A surface that mixes charged and nonpolar side chains poses a double problem: a binder must cover hydrophobic groups without stranding the neighboring charges away from water. The target here, a eukaryotic autophagy-related protein, presented such a surface across its helices, strands and loops, and the binder was an antibody Fv. All structures and outcomes below came from computational prediction, not laboratory measurement.

Target sequence: MAKSSFKQEHDLEKRRAEASRIREKYTDRIPVIVEKAERSDIPNIDKKKYLVPADLTVGQFVYVIRKRIKLSAEKAIFIFVDNVLPPTGAIMSSIYDEKKDEDGFLYVTYSGENTFGDLNLV

Starting design: VH: QVQLVQSGAEVKKPGASVKVSCKASGYISTGAKTHWVRQAPGQGLEWMGWIFTSSGKTNYAQKVQGRVTMTADTSTSTAYMDLRSLRSDDTAVYYCARDEYLIGMAVWGQGTTVTVSS VL: DIVMTQTPLSLSVTPGQPASISCKSSQSLELADDDGFLYWYLQKPGQPPQLLIYEVSNRESGVPDRFSGSGSGTDFTLKISRVEAEDVGIYYCMQVFDTPYTFGQGTKVEIK

Backbone model:
């Protein structure tokens, strides 16, 4: 029952209104919240809210996150949606359509570890 | 890592059309936009539009709406910009640029000079 | 159309001295508390433009740390802490908040 800090900082109606405004203005983009998994020692990201192109793959989005946190090339990074590691070839808009939150954002967690049990946010 | 190579210079008369190509090498991406930006002699940059190469969706600047068509061939990693009904004020260097990973136009082609004169 | 206004339009700088370029938009570039819709490009003589700063303040790969971007809303700034000879060229801000995407007029930076 891990909690998103974005969800803790903003009530549901505000989050829903923001996601709706984004989708209305940028029909070719999806609103995504990116947060670090708790127990990971990977660097913090400086920006949580992203307008991700509908055609971007998971692997390409991982590269964007890597660049934002300035992760050195030898260090691994993984992303999770609903605590599941999505395929790197999957299209972000397809994941959005299937996994978006009730507020209209897709929530993505990143970590330096791919071990599923160790990445639970409890 | 990605390089964009554009087609060669063109000299056209008013009323003609021009089609500029932009071939990507070293990387193939289905989730990127290709932008077209032009620069008239001695002037600044003017955005003309973009195309999502995977879907073929486009967005054109109003100033060129109706005269421009942007297309892409994913099998050859090549984007095209077709500008019709050319006028002398369309004389410019035409650039393609790829929008890489939400970073913006990080990779630019070398430019294609189009000269429109009678 | 969103008009982007750069000042100054021309800047002559002694090597090693700082430079500052202002970019003002005709309307706010903020959406849902996100103002990452402003970019900076450098066009060196005889070259295509190159990305310097993305989303207001993030340096593109290979861009020296003497370049920094800041700002929000309608007011944005590019700073060069110590100008070097390879920094000569025309600097453009660009908004991607609304189509058509628009550039500032450019600021020519020269060494004196």
């Amino acid at each position: 029952m891990a909690k998103s800090s974005f969800k803790q900082e903003h009530d549901l109606e505000k989050r829903r209104a923001e996601a709706s405004r984004i989708r209305e203005k940028y029909t070719d983009r999806i609103p995504v919240i990116v947060e670090k998994a708790e127990r990971s020692d990977i660097p913090n990201i400086d920006k949580k809210k992203y307008l991700v192109p509908a055609d971007l793959t998971v692997g390409q989005f991982v590269y964007v996150i890597r660049k934002r946190i300035k992760l050195s090339a030898e260090k691994a990074i993984f992303i999770f949606v609903d605590n599941v590691l999505p395929p790197t070839g999957a299209i972000m808009s397809s994941i959005y359509d299937e996994k978006k939150d009730e507020d209209g954002f897709l929530y993505v967690t990143y970590s330096g570890e791919n071990t599923f049990g160790d990445l639970n946010l409890v | 890592q990605v390089q964009l190579v554009q087609s060669g210079a063109e000299v056209k008369k008013p009323g003609a059309s021009v089609k500029v190509s932009c071939k990507a090498s070293g990387y193939i991406s289905t989730g990127a936009k290709t932008h077209w930006v032009r620069q008239a002699p001695g002037q600044g940059l003017e955005w003309m539009g973009w195309i999502f190469t995977s879907s073929g969706k486009t967005n054109y600047a109003q100033k060129v709406q109706g005269r421009v068509t942007m297309t892409a061939d994913t099998s050859t990693s090549t984007a095209y910009m077709d500008l019709r009904s050319l006028r002398s004020d369309d004389t410019a260097v035409y650039y393609c640029a790829r929008d890489e990973y939400l970073i913006g136009m990080a990779v630019w082609g070398q430019g294609t000079t189009v000269t429109v004169s009678s | 159309d969103i008009v982007m206004t750069q000042t100054p339009l021309s800047l002559s700088v002694t090597p090693g001295q700082p430079a500052s370029i202002s970019c003002k938009s005709s309307q706010s570039l903020e959406l849902a508390d996100d103002d990452g819709f402003l970019y900076w490009y450098l066009q060196k003589p005889g070259q295509p433009p190159q990305l310097l700063i993305y989303e207001v303040s993030n340096r593109e790969s290979g861009v020296p740390d003497r370049f920094s971007g800041s700002g929000s809303g309608t007011d944005f700034t590019l700073k060069i802490s110590r100008v070097e000879a390879e920094d000569v060229g025309i600097y453009y801000c660009m908004q991607v908040f609304d189509t058509p995407y628009t550039f500032g007029q450019g600021t020519k930076v020269e060494i004196k």

Binder residues carry the prefix HC (heavy chain) or LC (light chain), and unprefixed residues belong to the target. Numbering runs sequentially along each chain rather than by an antibody scheme. Each trial was made on, and compared with, the best design up to that point, called the template.

In trial 1, as a result of LC E55Y, predicted affinity fell sharply. In the template, this CDR-L2 glutamate formed salt bridges with K47 and R68. The variant could not be placed reliably on the target, so its contacts were unknown, but a neutral tyrosine presumably left both basic residues without this counter-charge.

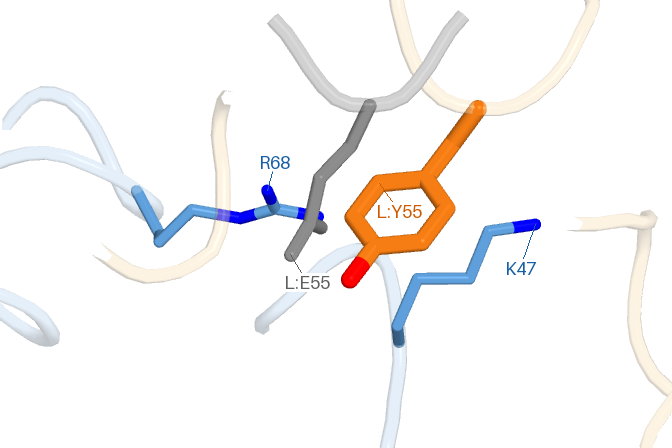
LC E55Y beside K47 and R68, with the old side chain in gray, the new one in orange and target residues in blue. The close-ups each come from a single predicted structure, whose polar contacts are dashed; the discussion ignores those that don't recur across predictions.

Benchmarked against the template, the HC Y101L and HC L102I variant of trial 2 ranked lower for predicted binding. In CDR-H3, HC Y101 had rested against helical Q60, Y63 and V64, and HC L102 against V52, P53 and V64. No dependable complex emerged. Both replacements were hydrophobic, which suggested that shape mattered here, although their effects could not be separated.

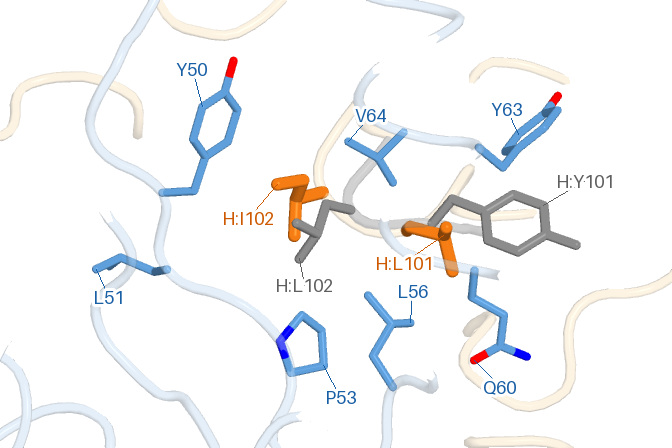
HC Y101L and HC L102I among Y50, P53, Q60, Y63 and V64.

Introduced together in trial 3, LC N58D and LC F97I produced a loss in predicted binding. LC N58 had only grazed D46 and R68, whereas LC F97 in CDR-L3 lay against K25 and made a backbone hydrogen bond to Y26. Removing the ring may have cost packing, but the new arrangement was uncertain and either mutation could have been responsible.

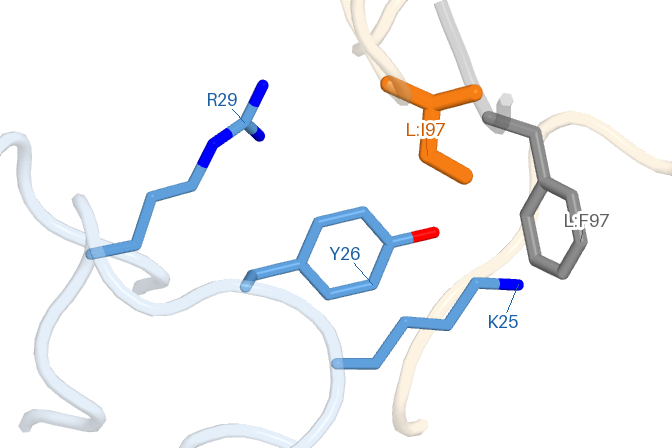
LC F97I with K25, Y26 and R29.

Trial 4 examined HC W50H with LC A32Y, and the computed result was a loss of binding relative to the template. The CDR-H2 tryptophan had covered D28, while the CDR-L1 alanine touched E18 and hydrogen-bonded through its backbone to K49. One side chain shrank and the other grew; without a trustworthy model of the complex, lost contact could not be distinguished from crowding.

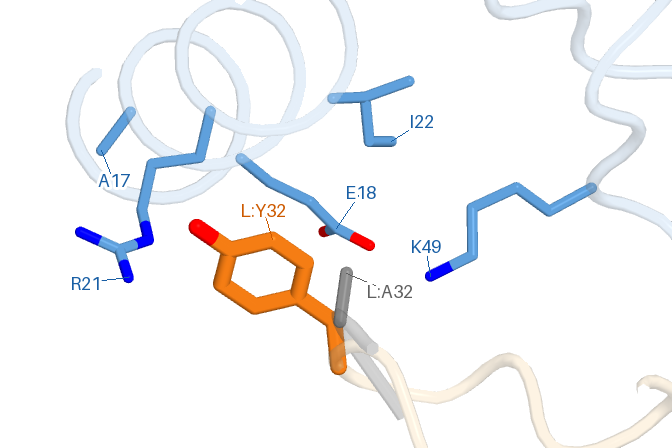
LC A32Y near A17, E18, R21, I22 and K49.

As a result of LC F37M in trial 5, predicted affinity declined. This CDR-L1 phenylalanine had sat against Y26 and L51. Where the methionine lay remained unresolved, but a flexible chain plausibly matched those residues less well than a flat, rigid ring.

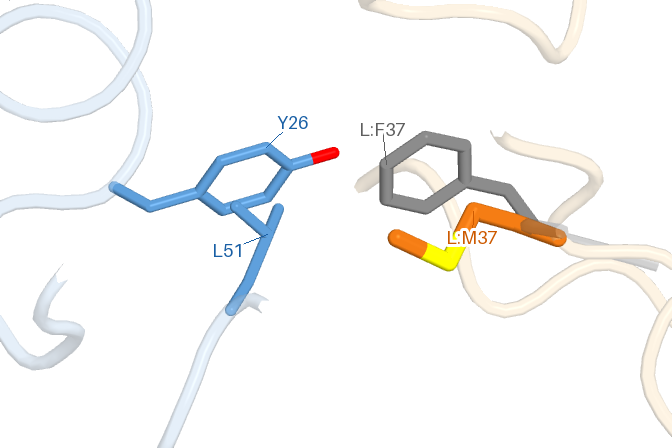
LC F37M with Y26 and L51.

Compared with the template, the HC Y101N and LC D98Y variant of trial 6 ranked far lower for modelled binding. The pair removed both the ring that met Q60, Y63 and V64 and the CDR-L3 carboxylate that paired with K25. No reliable binding geometry was obtained, and the large drop may have reflected either loss or both.

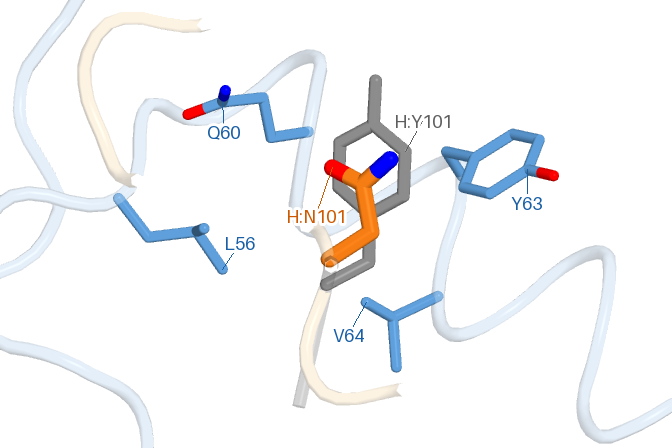
HC Y101N with L56, Q60, Y63 and V64.

Placed in the template for trial 7, LC Y54R weakened predicted binding. This framework tyrosine had made only glancing contact with K67 and R68. The variant's contacts could not be established, though an arginine beside those basic residues would be expected to meet repulsion.

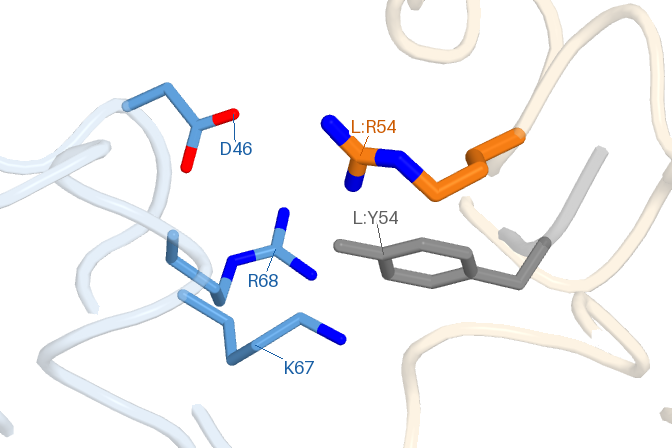
LC Y54R near D46, K67 and R68.

For LC F37L, examined in trial 8, the prediction was a loss of binding, with no well-defined complex. Leucine, like methionine, preserved nonpolar character next to Y26 and L51 but gave up the ring. Hydrophobicity alone therefore seemed insufficient at this position.

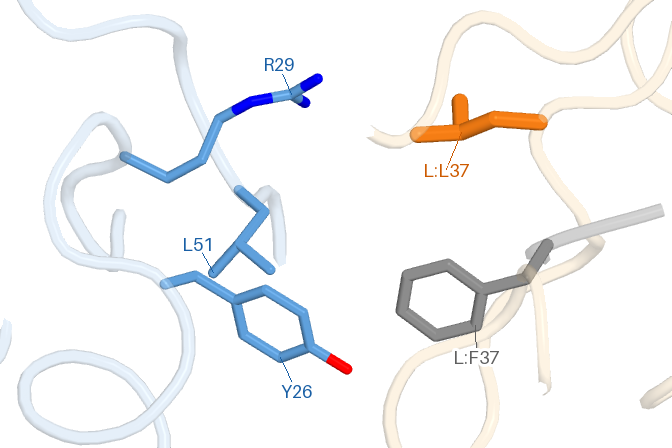
LC F37L with Y26, R29 and L51.

With HC G31R in trial 9, computed affinity decreased. The CDR-H1 glycine had lain just within reach of P53, D55, L56 and Q60. The arginine could not be located with confidence; it may have lacked room or disturbed a loop conformation that relied on glycine. The starting design remained the template.

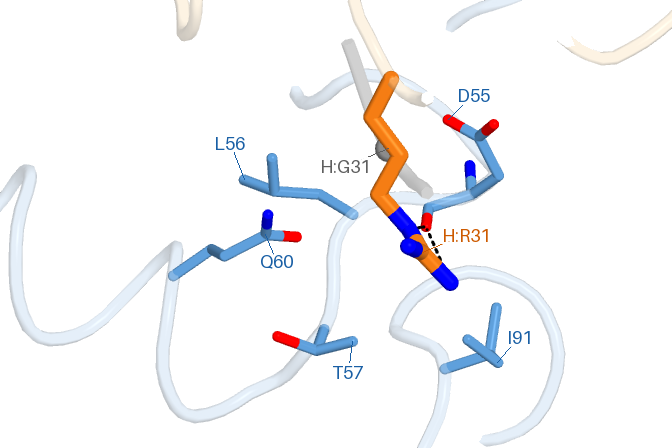
HC G31R near D55, L56, T57, Q60 and I91.

Benchmarked against that template, the LC D34W variant of trial 10 ranked far higher for predicted binding. The CDR-L1 aspartate had formed a salt bridge with K47. The tryptophan instead nestled among E18, I22, P31, K49, Y50, L51 and F105, and hydrogen-bonded to the backbone of E18. Its neighbors adjusted: LC A32 shifted from E18 to R21, LC D33 gained a backbone hydrogen bond to K49, and LC L31 left Y26.

An indole offers a broad nonpolar face together with a hydrogen-bond donor, which suited this largely hydrophobic pocket between helix and strands. Filling the pocket apparently far outweighed the surrendered salt bridge, and LC D34W was carried forward.

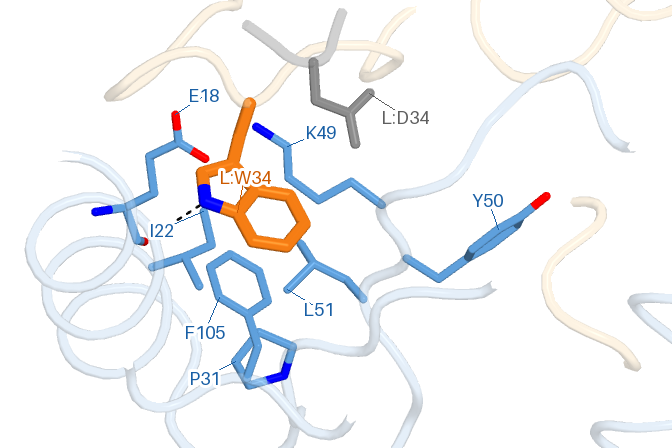
LC D34W among E18, I22, P31, K49, Y50, L51 and F105.

Introduced into the new template in trial 11, HC G104E and LC A32D produced a gain in predicted binding. HC G104 in CDR-H3 had lacked a consistent partner, and the glutamate formed a salt bridge with R29. LC D32 kept the alanine's contact with R21, added a salt bridge to it and also touched E18. HC I103 lost contact with K67, and LC W34 lost its hydrogen bond to the E18 backbone. Pairing acids with the target's arginines probably outweighed these costs, though the trial isolated neither mutation. Both were retained.

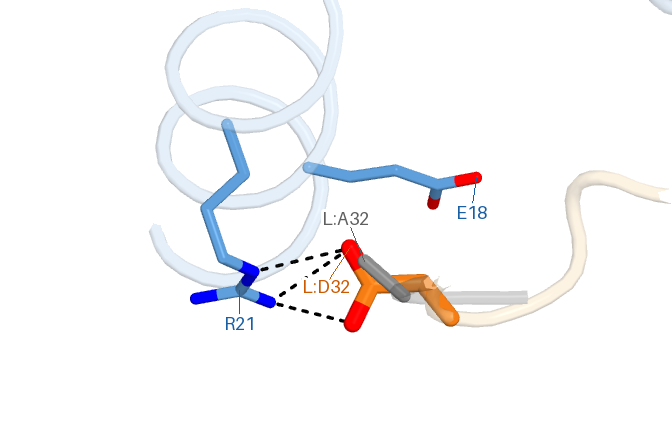
LC A32D with E18 and R21.

Trial 12 examined HC S29Y, and the modelled result was a gain in binding over the template. There, the CDR-H1 serine had merely brushed Q60. The longer tyrosine lay against L56 and Q60 and hydrogen-bonded to D55, while HC S54 gave up its own bond to D55. LC W34 also recovered its bond to the E18 backbone. A ring tipped with a hydroxyl seemed well matched to this partly polar patch, and the mutation joined the template.

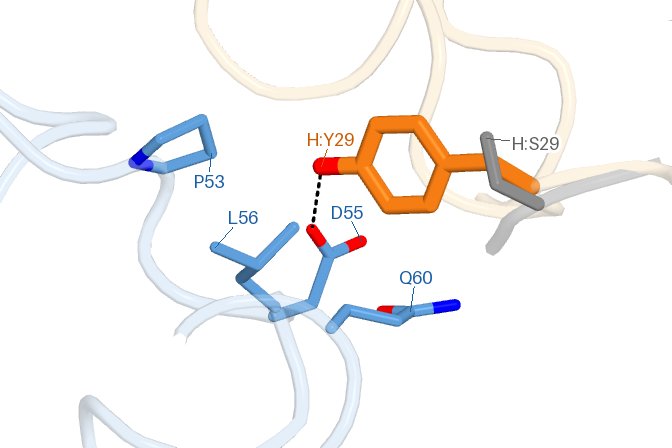
HC S29Y with P53, D55, L56 and Q60.

As a result of LC D32F in trial 13, predicted affinity dropped. Phenylalanine still touched E18 and R21 but could not replace the salt bridge to R21. LC D33 exchanged its salt bridge with K14 and backbone bond to K49 for a salt bridge with K49, LC W34 gained contacts with E18, and HC Y29 lost its bond to D55. This single change suggested that charge served better than aromatic bulk here, so LC D32 stayed.

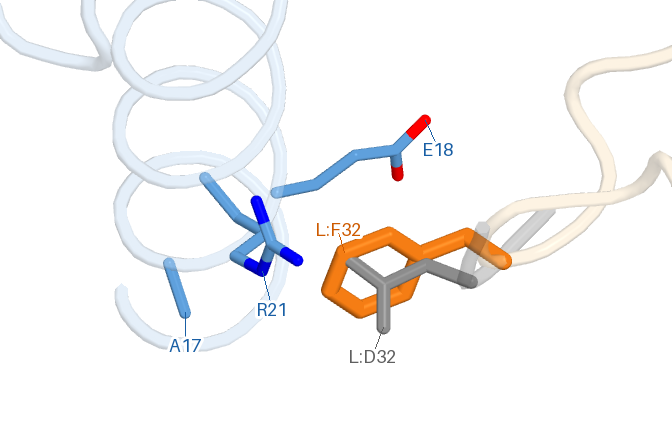
LC D32F with A17, E18 and R21.

Set against the template, the HC E104P and LC F97Y variant of trial 14 ranked about equally for predicted binding. Proline abandoned the salt bridge with R29, while HC K33 gained one with D28. LC Y97 reproduced the phenylalanine's contact with K25 and its backbone bond to Y26. The R29 pairing may thus have been dispensable, or its loss offset by the other changes. Neither mutation was adopted.

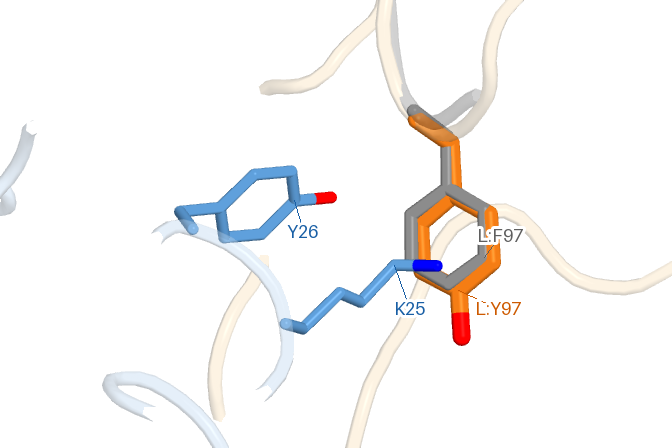
LC F97Y with K25 and Y26.

Introduced in trial 15, HC Y101N and LC F37D produced a large loss in computed binding. HC Y101 had spanned L56, Q60, Y63 and V64, whereas the asparagine met only V64 and K67. LC D37 lost L51 and scarcely reached Y26. Among wider shifts, HC L102 gained a backbone bond to R68, but HC Y29 lost its bond to D55 and LC E55 approached the like-charged D46. Placing small polar groups against hydrophobic surface probably accounted for the decline, with each mutation's share unknown.

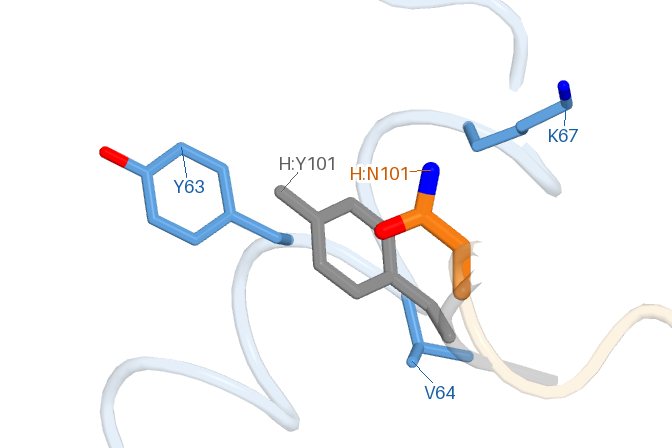
HC Y101N with Y63, V64 and K67, the old binder superimposed on the new pose.

For LC F37Y, examined in trial 16, the predicted result was weaker binding than the template's. Tyrosine kept the contact with Y26 but not with L51. Along the same loop, LC L31 and LC D32 lost their packing against R21, and LC D33 its salt bridge with K14. The added hydroxyl may have been poorly accommodated and displaced CDR-L1. Together with the methionine, leucine and aspartate variants, this pointed to a preference for a plain nonpolar ring.

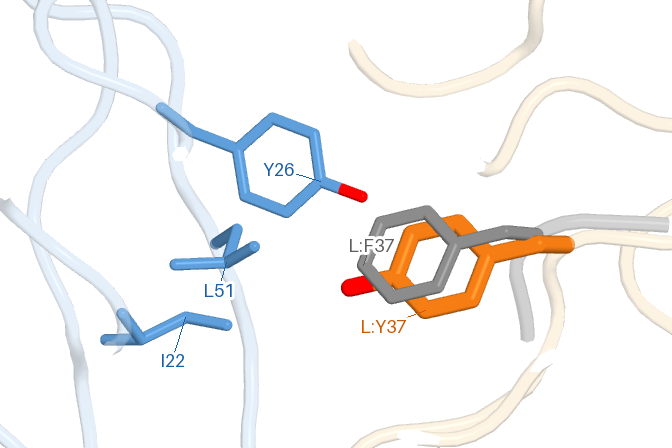
LC F37Y with I22, Y26 and L51.

The best design overall was that of trial 12, which carried HC S29Y, HC G104E, LC A32D and LC D34W. It ranked far above the starting design for predicted binding, and its interface was modelled with confidence.

Final design: VH: QVQLVQSGAEVKKPGASVKVSCKASGYIYTGAKTHWVRQAPGQGLEWMGWIFTSSGKTNYAQKVQGRVTMTADTSTSTAYMDLRSLRSDDTAVYYCARDEYLIEMAVWGQGTTVTVSS VL: DIVMTQTPLSLSVTPGQPASISCKSSQSLELDDWDGFLYWYLQKPGQPPQLLIYEVSNRESGVPDRFSGSGSGTDFTLKISRVEAEDVGIYYCMQVFDTPYTFGQGTKVEIK

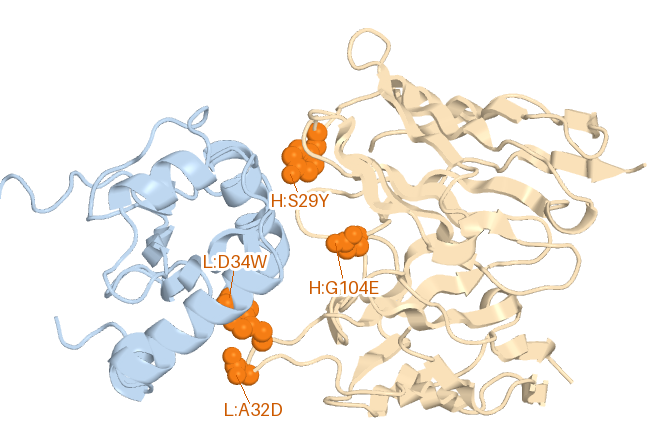
The whole final complex, with the target in pale blue, the binder in pale orange and side chains that differ from the start as orange spheres.

Taken together, the predictions favored aromatic anchors surrounded by acidic residues. Foremost was tryptophan at LC 34, in the pocket lined by I22, P31, L51 and F105. It was supported by phenylalanine at LC 37 against Y26 and L51, and by tyrosine at HC 29 against D55, L56 and Q60. Paired mutations gave less direct support for tyrosine at HC 101 and leucine at HC 102 around V64, and for an aromatic ring at LC 97 beside K25.

Among the charges, the predictions most clearly favored glutamate at LC 55 for K47 and R68, and aspartate at LC 32 for R21; the contributions of LC D98 and HC E104 were never isolated. They disfavored replacing the aromatic anchors with aliphatic or small polar side chains, adding a hydroxyl at LC 37, and placing arginine at HC 31 or LC 54. Trading a salt-bridging acid for an aromatic residue improved predicted binding only where the ring had a hydrophobic pocket to fill.